How does a small protein grip a surface where greasy side chains lie among acidic groups and exposed backbone? Covering the first sheds water favorably, while covering the others costs energy unless their hydrogen bonds are replaced. That is the problem posed by our target, an unannotated protein from Actinomycetes.

Target: MLDATGVDGVDAHESDAAYLRKGSPPPFDTSTTSGRIFARLPENGFSPVSVATVLTDGDLIPVAGGIRVVHTPGHTPGHVSLLHEPSGVLITGDSIFNIASRRTWPLAAFCTSYAQSKATAHLLADLEFGVAAFTHGPEIRDHARERIRDFLRKKSLSE

Starting minibinder: KERILPLKPSVDKEKVERLFRLLKSLSSSSSSSSDDDDDDIRKILRILRDFKQPFELDEGATVTLYRDPDSLNWFARIIDPQ

Computed backbone of the complex, before any changes:
């Protein structure tokens, strides 16, 4: 499927590269009922994905004037959020969902470590951005940093 | 120039659909009022049905967040015409 895009391989964080090349997910989090169920279901995997460039935290991908890699592990060991500093766009990935006009945590059952995913999402609070884009849910184009910081603050207070 | 990054190394779509059906069955037959299970069902529905339109960064550069049609691998495709 990636071959249809005309790209020889993806840019991926070093901690996910082996899983992508094998076509198998990292171990799933079993701290929740749905996670325990999911982890026990038969696993088919996915078509192996070529990794052309291995990334680490803080790398700058040389496209569109530079895309900053922010290592936000937990959904996968190598999960990254992406910051386009020239335009102030943060792509959170699966660190935070924006569903039904609310920021929420991702699905625990699909994380390798739900606790880690929640903890490392707080790294996003330190970034400078005016727009937030999400894998799930519409972009936030006004007061994005404040709305992300408000979500994270509320989650810290509610534990 | 063009770069593609995985946002989510995959969960198997068939496995996710099996989880969805099991959670619906457990929620329907359970006397427990677990809010986490209902929230999971809603999130799974979003994950199975989500699609995205491209959006612009600046100077004609765009990002597409898309799902592989054969799996639930999500990717960011960044295209810079320069």
């Amino acid at each position: 499927m990636l071959d249809a895009t005309g790209v020889d391989g993806v840019d991926a964080h070093e901690s996910d590269a082996a899983y992508l090349r094998k076509g198998s997910p990292p171990p799933f989090d079993t701290s929740t009922t749905s996670g325990r169920i999911f982890a026990r279901l038969p696993e088919n995997g996915f078509s192996p994905v070529s990794v052309a460039t291995v990334l680490t935290d803080g790398d700058l991908i040389p496209v569109a004037g530079g895309i900053r890699v922010v290592h936000t592990p937990g959904h996968t060991p190598g999960h990254v959020s992406l910051l386009h500093e020239p335009s102030g766009v943060l792509i959170t990935g699966d660190s935070i969902f924006n569903i039904a006009s609310r920021r929420t945590w991702p699905l625990a059952a699909f994380c390798t470590s739900y606790a880690q995913s929640k903890a490392t999402a707080h790294l996003l609070a330190d970034l400078e951005f005016g727009v937030a884009a999400f894998t799930h849910g519409p972009e936030i184009r006004d007061h994005a940093r404040e709305r992300i910081r408000d979500f994270l603050r509320k989650k810290s207070l509610s534990e | 120039k063009e770069r593609i990054l995985p946002l989510k190394p995959s969960v198997d779509k068939e496995k996710v659909e099996r989880l969805f059906r099991l959670l619906k069955s457990l929620s329907s037959s359970s006397s427990s009022s677990s809010d986490d299970d209902d929230d999971d069902i809603r999130k799974i529905l979003r994950i199975l049905r989500d699609f995205k339109q491209p959006f612009e960064l600046d100077e004609g550069a765009t990002v597409t967040l898309y799902r592989d049609p054969d799996s639930l691998n999500w990717f960011a495709r960044i295209i810079d015409p320069q």

All structures and binding effects here are computed rather than measured, and may be mistaken. Each mutant is built from the best design so far, the incumbent, and compared with it.

What does R3K+D12P+K43A+K52F do? Binder R3 forms a salt bridge with target D11, while binder D12, K43 and K52 hydrogen-bond, respectively, to target N44, the W105 backbone, and the backbone of F134 and G137.

Prediction: Predicted affinity is much lower. Binder K3 keeps the salt bridge, but the other replacements lose those hydrogen bonds. That may explain the drop, though no single substitution can be blamed.

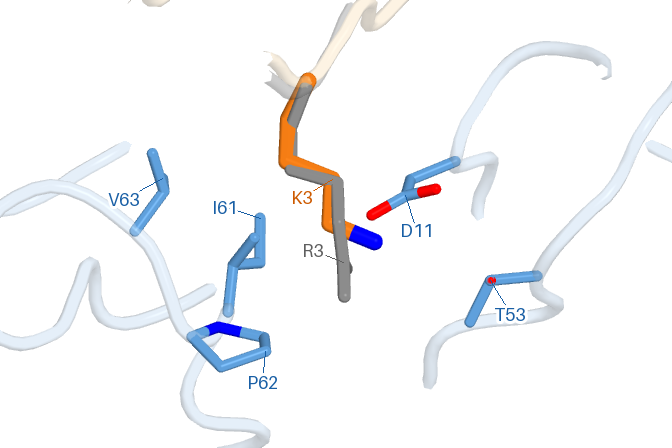
R3K, with the old side chain gray, the new one orange, and target residues including D11, I61 and V63 blue. Only one of the repeated predictions is pictured each time, with dashes for its possible hydrogen bonds; the text follows the consensus of the predictions, so the two can differ.

Can I44D, in the binder's second helix, put a carboxylate where isoleucine meets target L107?

Prediction: The calculation disfavors it. Aspartate still reaches L107, but probably pays to shed water beside a hydrocarbon. Binder contacts with target S34 also disappear.

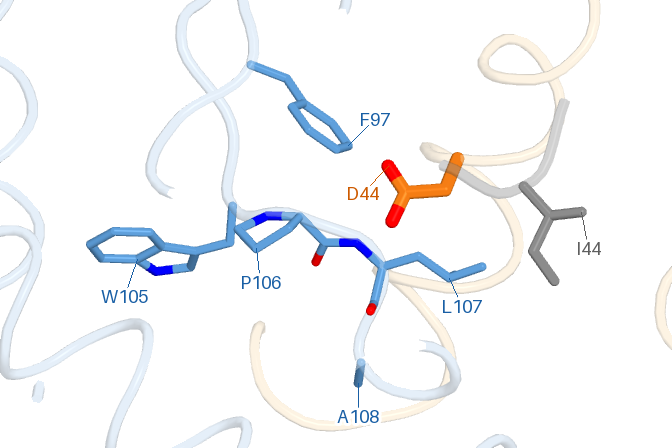
I44D near target F97 and L107, with the old binder overlaid on the new pose.

What about L19S, in the first helix, where leucine lies against target S34, I37 and F38?

Prediction: Predicted affinity decreases. Serine retains only F38, and seems too small and polar to cover this patch.

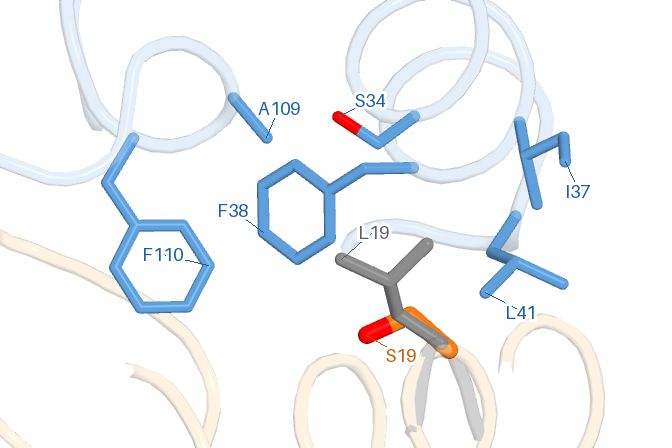
L19S beside target S34, I37 and F38.

How does K15E+K43L+R46K+L65F fare? Binder K15 pairs with target E43, and binder K43 bonds to the target's W105 backbone. Binder R46 meets target I99, while binder L65 grazes target I91, F134 and T135.

Prediction: This mutant is expected to be a far weaker binder. Positions 15 and 46 lose steady contact, L43 meets target I99 instead, and F65 rests against target I91 and T135. Lost polar bonds are plausible causes, but the effects are entangled.

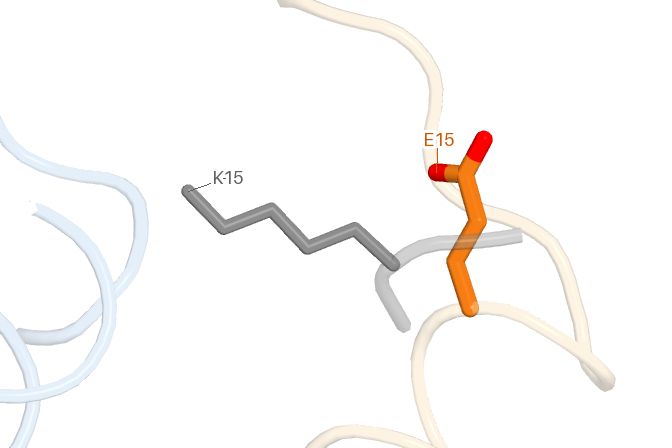
K15E, with the old binder overlaid on the new pose and no target residue near enough to draw.

And L65I alone, reshaping the third-strand leucine that skims target I91, F134 and T135?

Prediction: Predicted affinity increases, and L65I joins the incumbent. Isoleucine settles against T135, and binder F55 shifts from target I91 to E139. A beta-branched side chain may suit this strand better.

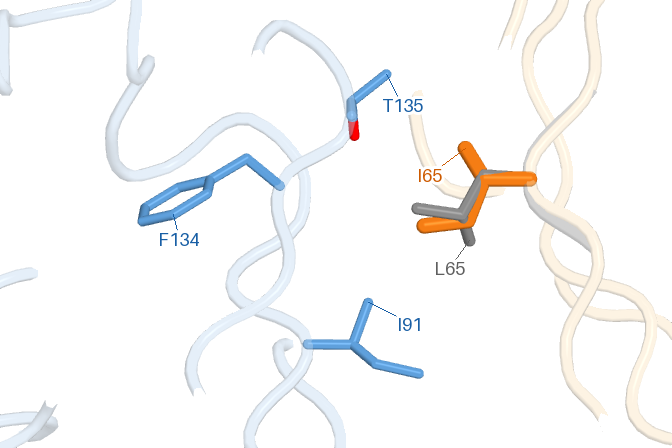
L65I near target I91, F134 and T135.

What happens with K15E by itself? This first-helix lysine touches target L41, hydrogen-bonds to the F38 backbone and forms a salt bridge with E43.

Prediction: Predicted affinity decreases sharply. Glutamate finds a hydrogen bond to target N44 but gives up the lysine's interactions. A backbone carbonyl beside an acid probably calls for a positively charged donor.

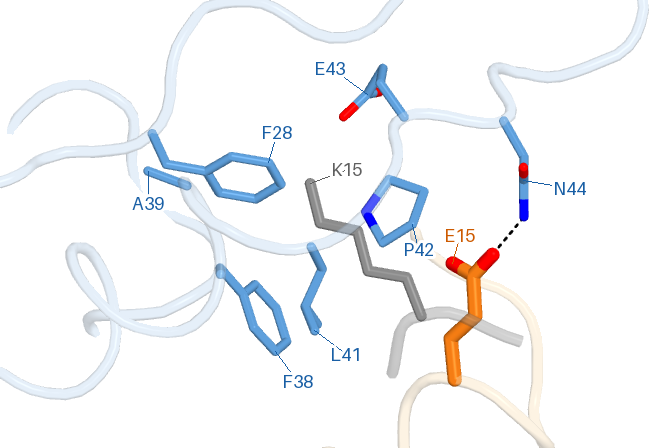
K15E among target F38, L41, E43 and N44.

Does R42A matter, given that this second-helix arginine leans on target I99?

Prediction: Predicted affinity is about the same, and the incumbent stays. Alanine makes no lasting contact, suggesting that the arginine's contributes little.

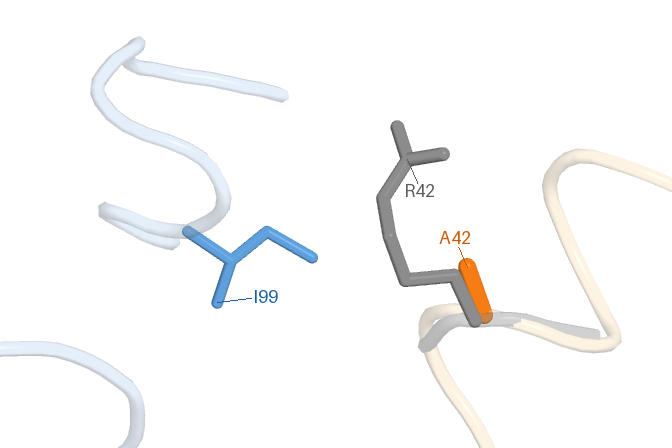
R42A beside target I99.

What of R18I, where a first-helix arginine only brushes target L41 and P42?

Prediction: The calculation has no clear preference, so arginine remains. Isoleucine sits more firmly against L41, apparently without net benefit.

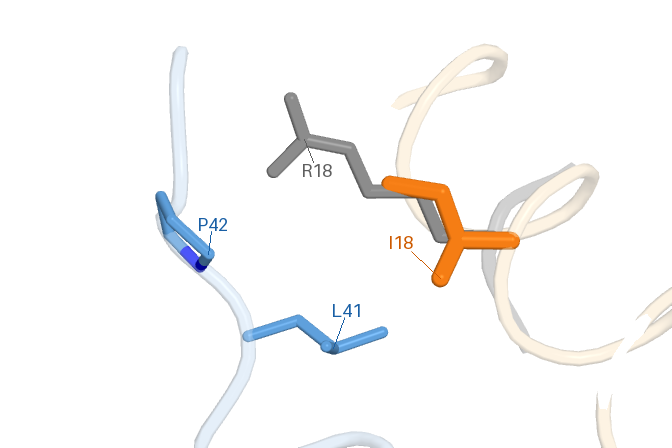
R18I near target L41 and P42.

Where does L5Y+V16A+R42T+I47W lead? Binder L5 touches target D11, I61 and L82, and binder V16 touches target F38 and F110. In the second helix, R42 meets target I99, and I47 meets target F97, F110 and H136.

Prediction: The calculation strongly disfavors it. Tyrosine adds a hydrogen bond to D11, but alanine and threonine hardly reach their partners, and tryptophan loses F97. A poorer fit against the target's phenylalanines may be responsible, though this is not isolated.

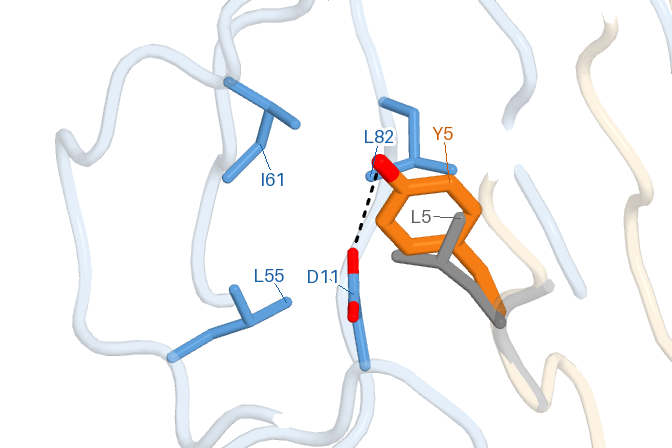
L5Y among target D11, L55, I61 and L82.

How about E2D+R3L+A61V+P69R? Binder E2 touches target A4, and binder R3 pairs with target D11 while lying along I61, P62 and V63. Binder A61 grazes target A64, and binder P69 has no steady partner.

Prediction: Predicted affinity is lower. Aspartate disengages, and leucine touches D11 and I61 without a salt bridge. Valine closes on A64, and the new arginine brushes target M1. The missing charge pair is one plausible cause.

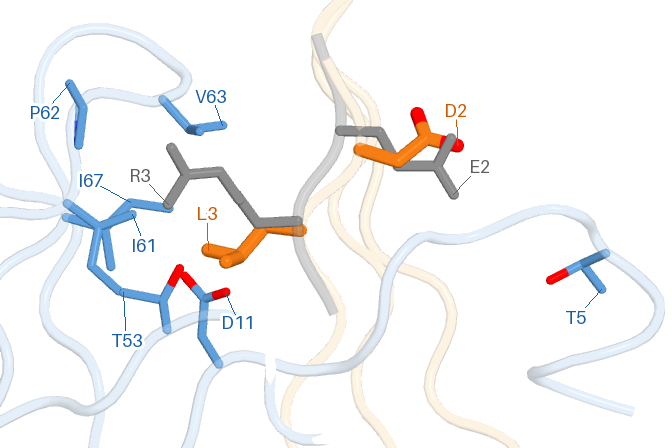
R3L and E2D near target T5, D11 and I61.

What follows from L23I+D40N+K43S+L57I? On the binder's helices, L23 touches target S34, D40 touches target L107, and K43 engages target F97, L107 and the W105 backbone. On its second strand, L57 meets target H84, S87 and V89.

Prediction: A much weaker binder is expected. Binder I57 preserves its contacts, but I23 and N40 lose theirs, and S43 merely skims target I99. The damage therefore probably lies in the helices.

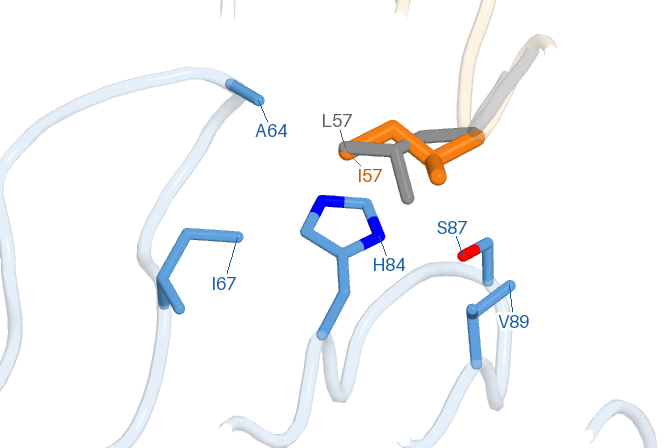
L57I beside target H84, S87 and V89.

Can histidine, in K43H alone, take over from the lysine that touches target F97 and L107 and bonds to the W105 backbone?

Prediction: The substitution is disfavored by the calculation. Histidine keeps only L107. Alanine, leucine and serine also lose the backbone bond and the F97 contact, suggesting that lysine's reach and terminal donor matter.

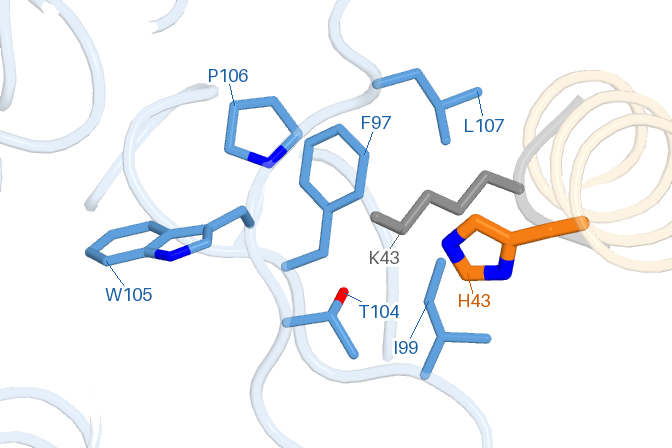
K43H near target F97, W105 and L107.

What does P9F do in the loop after the first strand, where proline touches target T76?

Prediction: Predicted affinity is higher, and P9F is carried forward. Phenylalanine keeps T76 and reaches target D16, Y19, L20, P26 and F46. Its ring probably fills a largely nonpolar hollow that proline leaves open.

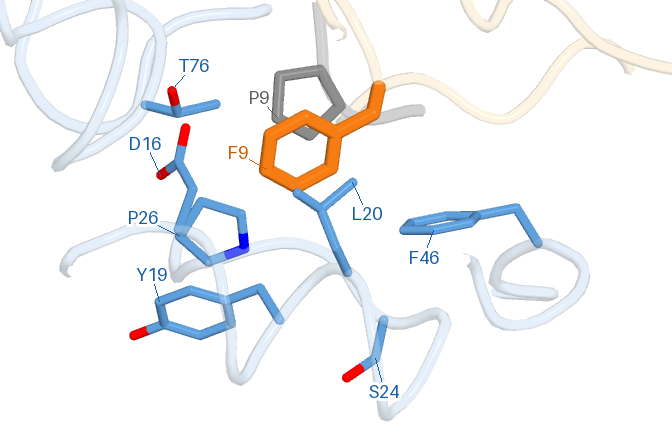
P9F among target Y19, L20, F46 and T76.

How will K8E+F20L+D37V+N73Q compare? Binder K8, on the first strand, forms a salt bridge with target D94 and touches H136. The binder's loop residue N73 meets target F46, while its helical F20 and D37 have no steady target contact.

Prediction: The calculation favors this mutant, and all four substitutions enter the incumbent. Glutamate hydrogen-bonds to H136 but sits near the like-charged D94. Glutamine only grazes the target, and positions 20 and 37 remain out of contact. These contacts do not readily explain the gain, and no substitution earns individual credit.

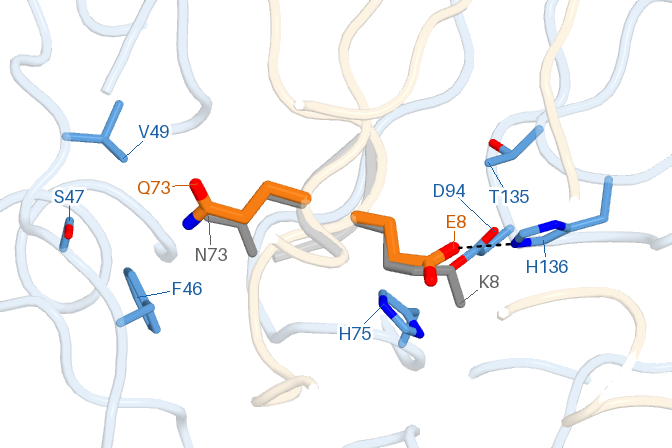
K8E and N73Q with target F46, D94 and H136.

What if D50S shortens the binder's loop aspartate that hydrogen-bonds to target H136?

Prediction: Predicted affinity is essentially unchanged, and aspartate stays. Serine loses the bond and scarcely reaches H136, so that bond may be worth little more than bonding to water.

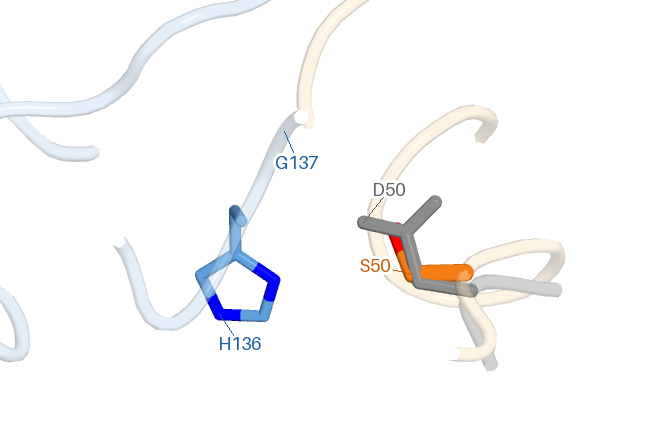
D50S beside target H136 and G137.

What comes of P6N+R18E+L23F+F55V? On the binder's strands, P6 meets target V10, A12 and L20, and F55 meets target V89, A133 and E139. Binder R18 and L23 touch target L41 and S34, respectively.

Prediction: Predicted affinity decreases. Binder N6 gains a backbone hydrogen bond with target D11 but loses V10 and A12, and valine makes only glancing contacts. Positions 18 and 23 keep their partners. Reduced nonpolar contact along the strands is a possible explanation.

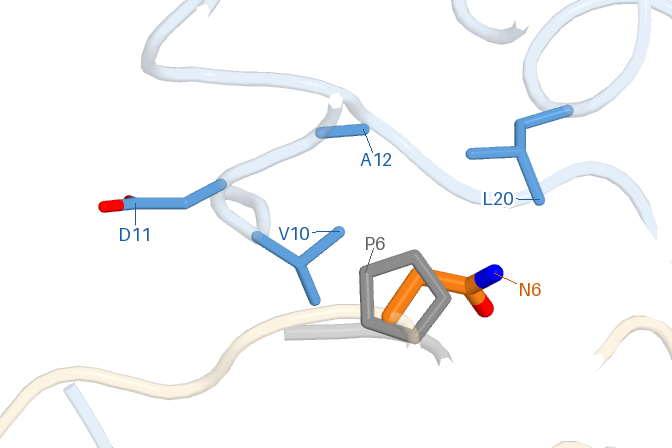
P6N near target V10, D11, A12 and L20.

The best design overall carries K8E+P9F+F20L+D37V+L65I+N73Q. Its predicted affinity is far higher than the starting design's, and its interface is modelled with confidence.

Final sequence: KERILPLEFSVDKEKVERLLRLLKSLSSSSSSSSDDVDDDIRKILRILRDFKQPFELDEGATVTIYRDPDSLQWFARIIDPQ

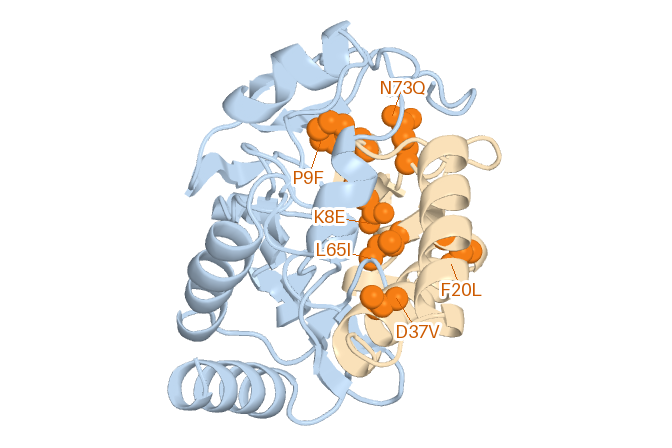
The final complex, with the target pale blue, the binder pale orange, and side chains that differ from the start as orange spheres.

So what does this target want? The predictions favor a first strand whose I4 pairs with the backbone of target D11, with binder R3 supplying a salt bridge. They favor an aromatic ring at binder position 9, against target L20 and F46, and isoleucine at binder position 65. On the helices, they favor lysines at 15 and 43, reaching the target backbone at F38 and W105, with the former also pairing with target E43. Nonpolar side chains at binder positions 19 and 44 cover target I37, F38 and L107.

Support for binder R3, P6, V16, I47 and F55, and for K8E+F20L+D37V+N73Q, is less direct because it comes from combined substitutions. Binder positions 18, 42 and 50 tolerate the single changes tried. The predictions argue against reversing the charge at 15, shortening the donor at 43, or placing small polar or acidic side chains against the greasy patches that face 19 and 44.